The target is a small ubiquitin-related modifier (SUMO) from the plant group Pentapetalae.

Target sequence: MSGLTNQEEDKKPADQSAHINLKVKGQDGNEVFFRIKRSTQLKKLMNAYCDRQSVELNSIAFLFDGRRLRGEQTPDEVSLSFSLSICVK

Starting nanobody, numbered sequentially along the chain: QVQLQESGGGLVQAGGSLRLSCAASGHTSSFYNTGWFRQAPGKEREFVGAIDGDGDITSYADSVKDRFTISRDNAKNTVYLEMNNLKPEDTAVYYCAATDPFYGFVYNEGGYAYWGQGTQVTVSS

Predicted structure:
Amino acid sequence: MSGLTNQEEDKKPADQSAHINLKVKGQDGNEVFFRIKRSTQLKKLMNAYCDRQSVELNSIAFLFDGRRLRGEQTPDEVSLSFSLSICVK
Amino acid sequence: QVQLQESGGGLVQAGGSLRLSCAASGHTSSFYNTGWFRQAPGKEREFVGAIDGDGDITSYADSVKDRFTISRDNAKNTVYLEMNNLKPEDTAVYYCAATDPFYGFVYNEGGYAYWGQGTQVTVSS
Repeated sequence: MSGLTNQEEDKKPADQSAHINLKVKGQDGNEVFFRIKRSTQLKKLMNAYCDRQSVELNSIAFLFDGRRLRGEQTPDEVSLSFSLSICVK
Repeated sequence: QVQLQESGGGLVQAGGSLRLSCAASGHTSSFYNTGWFRQAPGKEREFVGAIDGDGDITSYADSVKDRFTISRDNAKNTVYLEMNNLKPEDTAVYYCAATDPFYGFVYNEGGYAYWGQGTQVTVSS
């Protein structure tokens, strides 16, 4: 039994959610700017950053206010507002 | 097997706005990550910005991050570049480019497999 969801694109809080601007700052001082929906899991940002830096996700940590972020979290869940610091393990 | 076509370029006064479109056609069983690049006369092609296949995340070059916005409408297989507060230095041929979702989010042109033919944007002072 499967039901077709009639709300194909209508019940998309992410489409109605404001994007936020994020700055990811590496230890070398380089900054990369992203704009991400508040409801998007941070793993998408982390993967995009790691692809750019040619590093593995498990080799670095993403920090906000000194706390390590997890890929399953969203900007809304951690109240991100302006910058993300990178710490290499 | 994917074809890209840019449109929406033209002549605009400094401070003005334009919206470029990048329409994808062909067999598109996946939503592609899409980048925008530009090339001014006598200069190398440079990264402008990119958007992932779902439209969840965008990234921009520093020179445009406060003025340009990338969005997409996957029902129409189209990616948009909204350019505001245009400056004469934005004058260039603008290209859209795509890579399949498997290759991730790419900033350099060597990572894109499919390219449009380009559309001219001219910003007069």

All structures and binding changes described here are computed predictions, not experimental observations.

What happens when the nanobody's CDR3 takes Tyr107 to Glu, Asn108 to Asp and Gly111 to Leu? The variant underperforms the starting design in silico. Neither has a reliable pose on the target, so contacts cannot explain the difference.

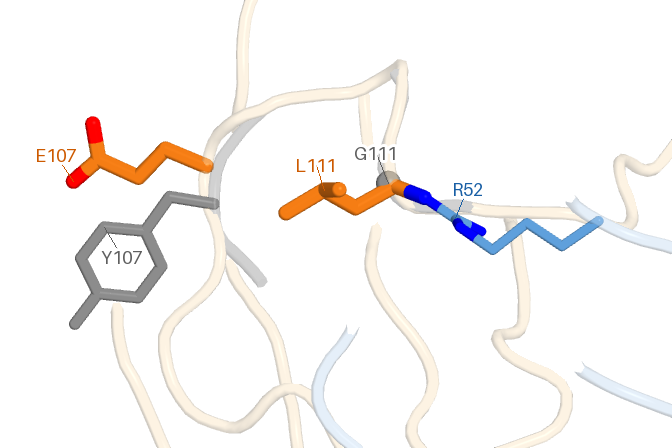
Tyr107 to Glu and Gly111 to Leu with target Arg52, showing old side chains in gray, new ones in orange and target residues in blue. Here and below, any dashes link polar atoms that lie close in one sampled model; the text follows the consensus of the predictions, so the two can differ.

How does Asp52 to Val, in CDR2, fare? Predicted affinity is lower. A negative charge gives way to a hydrophobic branch, but the binding position remains uncertain.

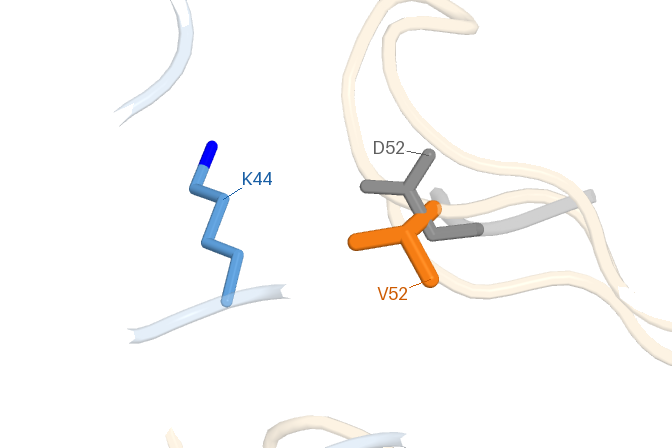
Asp52 to Val, with target Lys44.

What does Gly55 to Ser do in the same loop? The modelled interaction gets weaker. Serine restricts the backbone more than glycine, though without a dependable pose the cause is unknown.

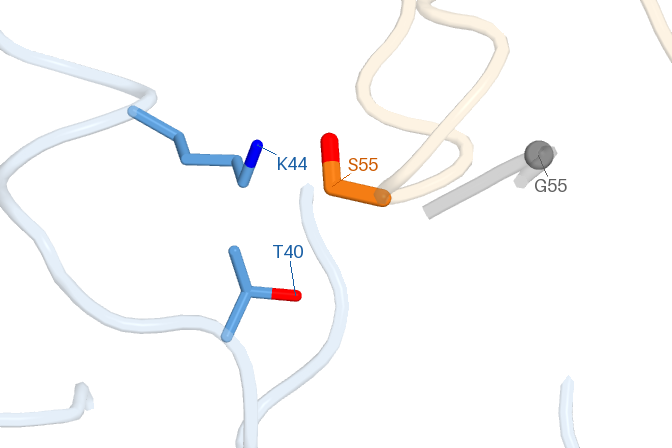
Gly55 to Ser, with target Thr40 and Lys44.

What comes of combining Thr58 to Ser in CDR2 with Tyr107 to Asp and Ala113 to Asp in CDR3? The set is predicted to be harmful. Docking is still unresolved, and no one mutation can be blamed.

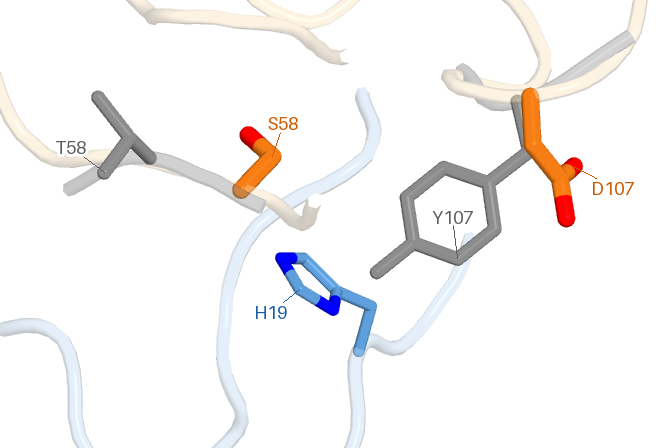
Tyr107 to Asp and Thr58 to Ser, with target His19.

How does Asp52 to Glu compare with the starting design? It underperforms in silico. The charge is kept on a longer side chain, with no trustworthy contacts to show why that matters.

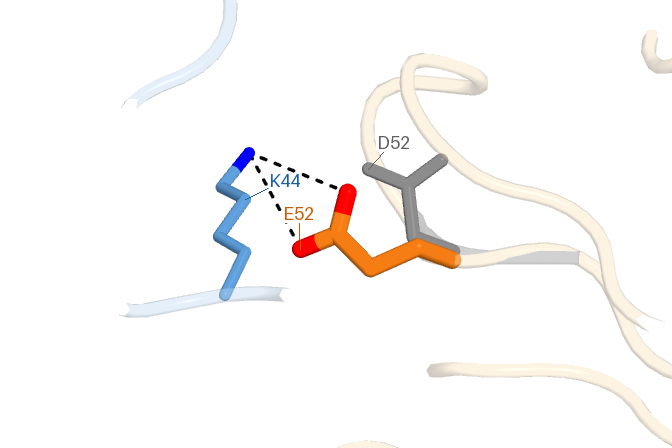
Asp52 to Glu, with target Lys44.

What about Asp54 to Trp together with Gly55 to Ala? Predicted affinity drops. CDR2 gains bulk and loses a charge, and the nanobody still finds no definite position.

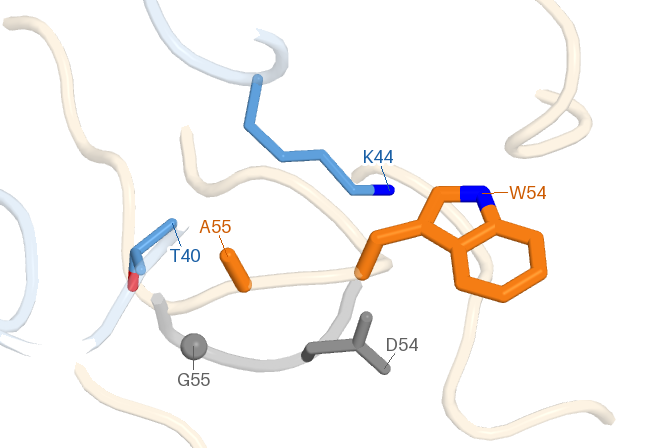
Asp54 to Trp and Gly55 to Ala, with target Thr40 and Lys44.

What is the effect of Ser59 to Tyr in CDR2? It is predicted to be harmless, performing about the same. The aromatic ring brings no settled pose, and the starting design remains the incumbent, the best so far.

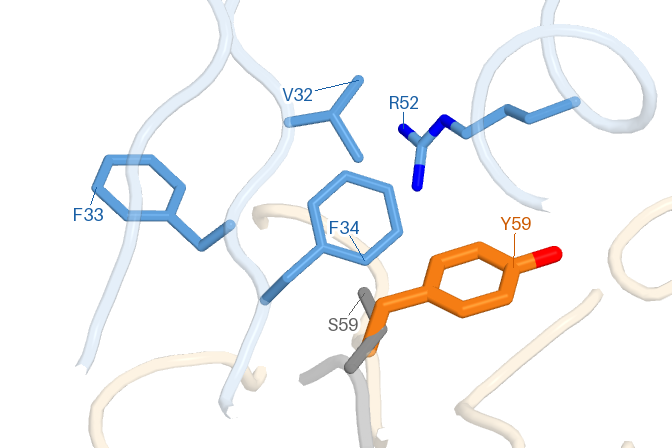
Ser59 to Tyr, with target Val32, Phe33, Phe34 and Arg52.

How does a round with Ile57 to Leu and Ser59 to Gly in CDR2, plus Asp100 to Ser in CDR3, turn out? Predicted affinity is far higher, and this becomes the incumbent. A well-defined pose appears, with the nanobody's Leu57 nestled between the target's strand residues Phe34 and Ile36 and its helix residues Lys44 and Leu45. Leucine suits such a hydrophobic patch, which can include the carbon stem of a lysine. Gly59 only grazes target Phe33 and Phe34, and Ser100 has no lasting contact. Leu57 looks like the anchor, but the three mutations share the credit.

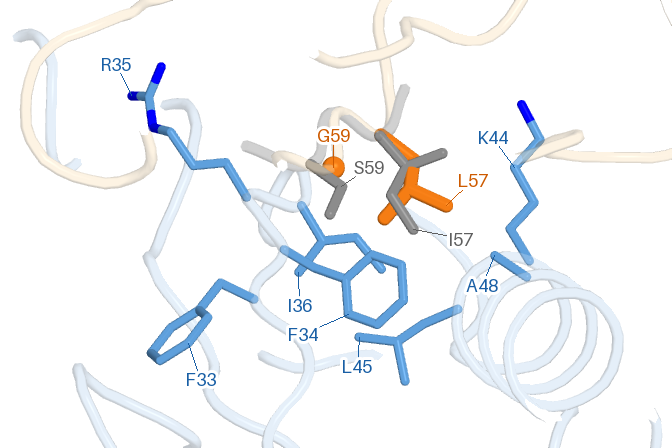
Ile57 to Leu and Ser59 to Gly, with target Phe33, Phe34, Ile36, Lys44 and Leu45.

What does Asp56 to Glu do to this incumbent? The modelled interaction weakens. Either CDR2 residue makes a backbone hydrogen bond with target Lys37, rests against Lys37 and Thr40, and forms a salt bridge to Lys44. Glutamate adds a hydrogen bond to target Thr40 but loses aspartate's salt bridge to Lys37, suggesting that the shorter acid sits better between the lysines.

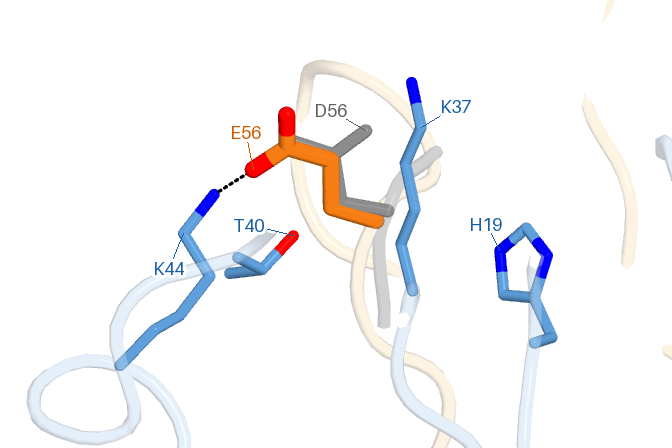
Asp56 to Glu, with target Lys37, Thr40 and Lys44.

What follows from pairing Asp52 to Phe with Thr58 to Asp? The pair underperforms in silico. The nanobody's Asp52 had a salt bridge to target Lys44, whereas phenylalanine merely leans on it. Asp58 keeps the backbone hydrogen bond to target Arg35 and adds packing and a salt bridge there. The lost Lys44 bridge may outweigh that gain, though the mutations are not separated.

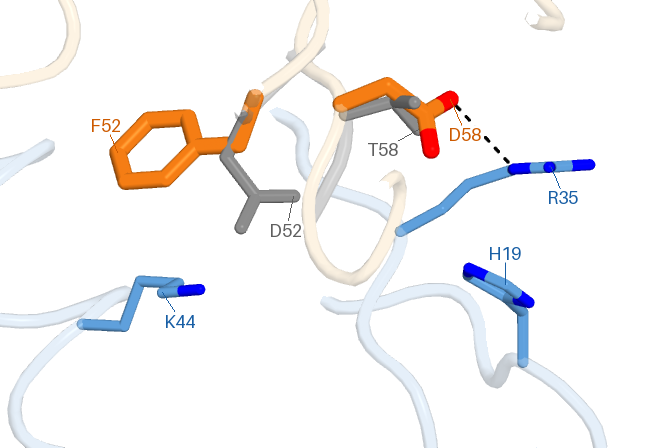
Thr58 to Asp and Asp52 to Phe, with target Arg35 and Lys44.

And Thr58 to Ser alone? It outperforms the incumbent in silico and replaces it. The backbone bond to target Arg35 stays. Elsewhere, the nanobody's Tyr60 gains a backbone hydrogen bond to target Arg52 and its Asp62 meets target Phe33, while its Phe105 leaves target Phe34. Removing a methyl group may let CDR2 settle differently along the target's strand. The same mutation was in an earlier losing set, with other partners and no established pose.

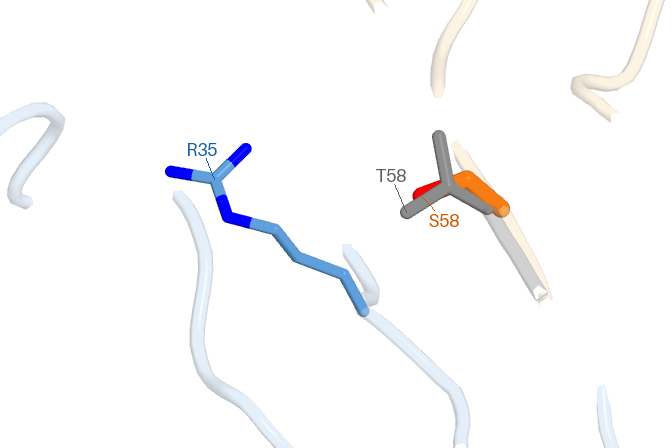
Thr58 to Ser, with target Arg35.

Where do Asp52 to Arg, Phe105 to Ser and Tyr107 to Glu lead? The modelled interaction gets much weaker, and the pose is no longer credible. Asp52 had paired with target Lys44, which arginine would be expected to repel. In CDR3, Phe105 had lain against target Ala48 and Tyr107 against target Arg52, and both rings are gone. Any of these changes could contribute.

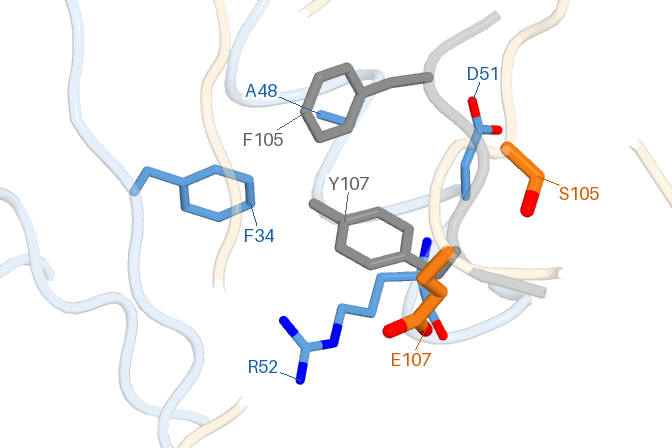
Tyr107 to Glu and Phe105 to Ser on the earlier pose, with target Ala48 and Arg52.

What do Gly104 to Arg and Phe105 to Leu do in CDR3? Together they are predicted to be helpful, and both are carried forward. Glycine hardly reached the target's Asp51, while arginine forms a salt bridge with it and lies along both it and Asn47 on the helix. Leu105 keeps the contact with target Ala48 and adds Phe34. The nanobody's Tyr107 gains a hydrogen bond to the backbone of target Ala48 and packing on Asp51, although its Asp52 loses packing on target Lys44. Charge pairing and a closer hydrophobic fit plausibly both help.

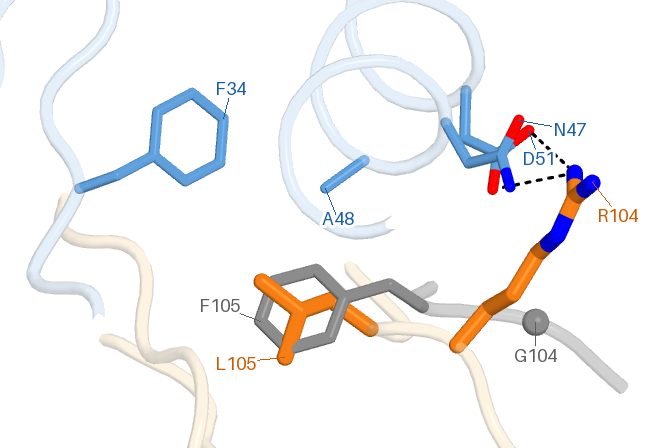
Phe105 to Leu and Gly104 to Arg, with target Phe34, Asn47, Ala48 and Asp51.

How do Leu57 to Thr and Ser58 to Thr fare together? Predicted affinity is far lower, with no dependable pose left. Threonine is shorter and more polar than leucine, so it probably fills the patch at target Phe34, Ile36, Lys44 and Leu45 poorly. Reversing the helpful mutation at nanobody position 58 may add to the loss.

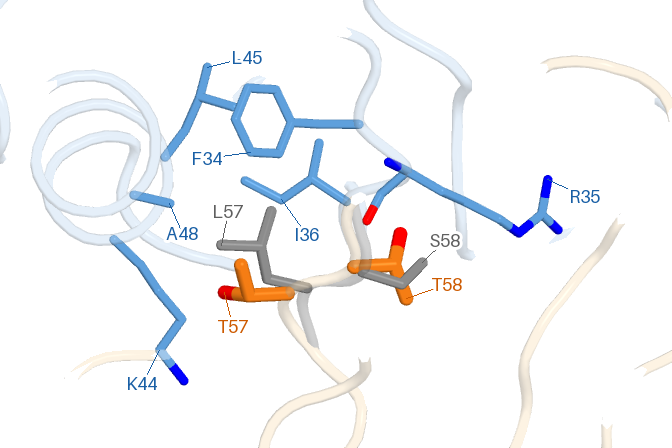
Leu57 to Thr and Ser58 to Thr on the earlier pose, with target Phe34, Arg35, Ile36 and Leu45.

What results from Arg104 to Gly, Tyr107 to Asp and Asn108 to Asp? This round underperforms the incumbent in silico. Gly104 gives up the salt bridge to target Asp51 and the contact with Asn47. Asp107 gains a salt bridge to target Arg52 but loses tyrosine's contacts with Ala48 and Asp51. Nanobody position 108 has no consistent contact either way, and Leu105 slips off target Phe34. The new charge pair apparently cannot repay these losses.

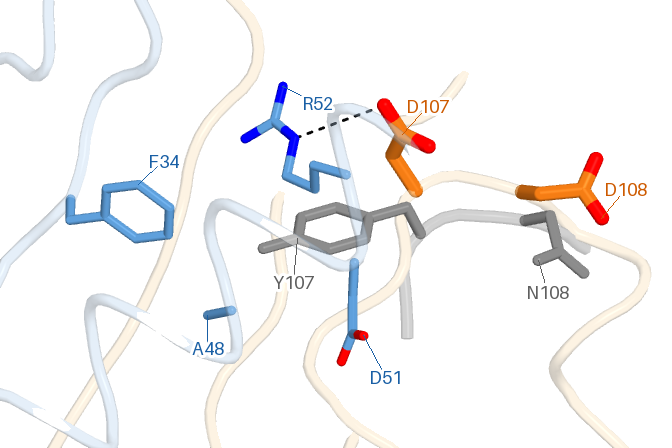
Tyr107 to Asp and Asn108 to Asp, with target Ala48, Asp51 and Arg52.

What does Leu57 to Val do by itself? The modelled interaction becomes far weaker, and the pose dissolves. Valine is hydrophobic too, so shape seems to matter in the patch at target Phe34, Ile36, Lys44 and Leu45. Valine, threonine and the original isoleucine all branch next to the backbone, and no design carrying them here docks convincingly. Leucine branches one carbon farther out.

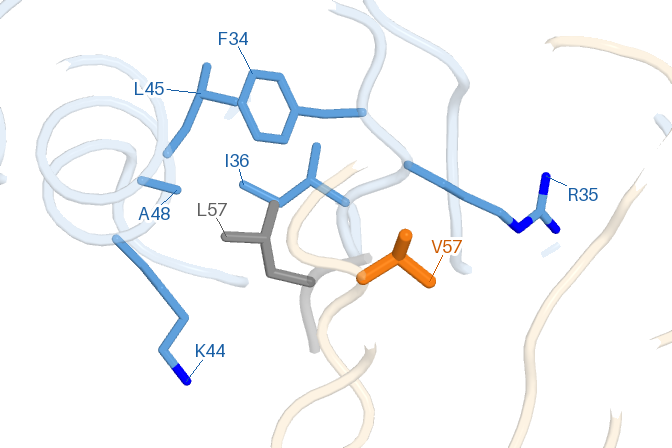
Leu57 to Val on the earlier pose, with target Phe34, Ile36, Lys44 and Leu45.

The best design overall carries Ile57 to Leu, Thr58 to Ser, Ser59 to Gly, Asp100 to Ser, Gly104 to Arg and Phe105 to Leu. It has a confidently modelled interface and far higher predicted affinity than the start.

Final nanobody: QVQLQESGGGLVQAGGSLRLSCAASGHTSSFYNTGWFRQAPGKEREFVGAIDGDGDLSGYADSVKDRFTISRDNAKNTVYLEMNNLKPEDTAVYYCAATSPFYRLVYNEGGYAYWGQGTQVTVSS

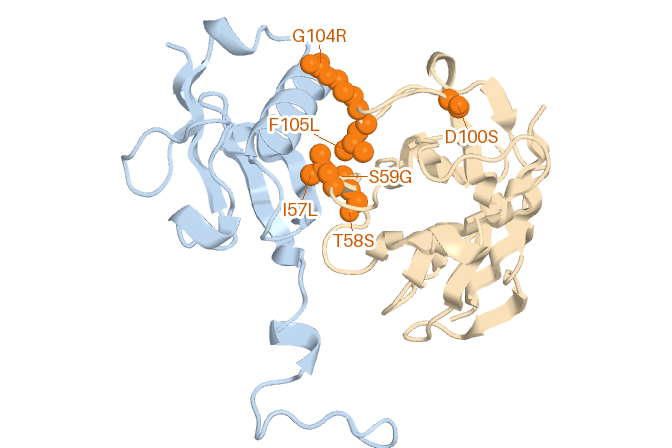
The final complex, with the target pale blue, the nanobody pale orange and the mutated side chains as orange spheres.

Against this target, the predictions favor leucine at nanobody position 57, filling the hydrophobic patch between strand and helix. Around it, nanobody Asp56, Ser58 and Tyr60 bond backbone to backbone with target Lys37, Arg35 and Phe33, and serine is preferred to threonine at 58. Aspartates at nanobody positions 52 and 56 complement target Lys44. In CDR3, the favored combination is Arg104 for target Asp51, Leu105 for target Phe34 and Ala48, and Tyr107 along the helix.

The predictions disfavor branching next to the backbone at nanobody position 57, lengthening Asp56 and replacing Asp52. Acids at position 107 also appear only in losing designs, though always alongside other mutations. A new salt bridge is not expected to guarantee a gain when existing contacts are given up with it.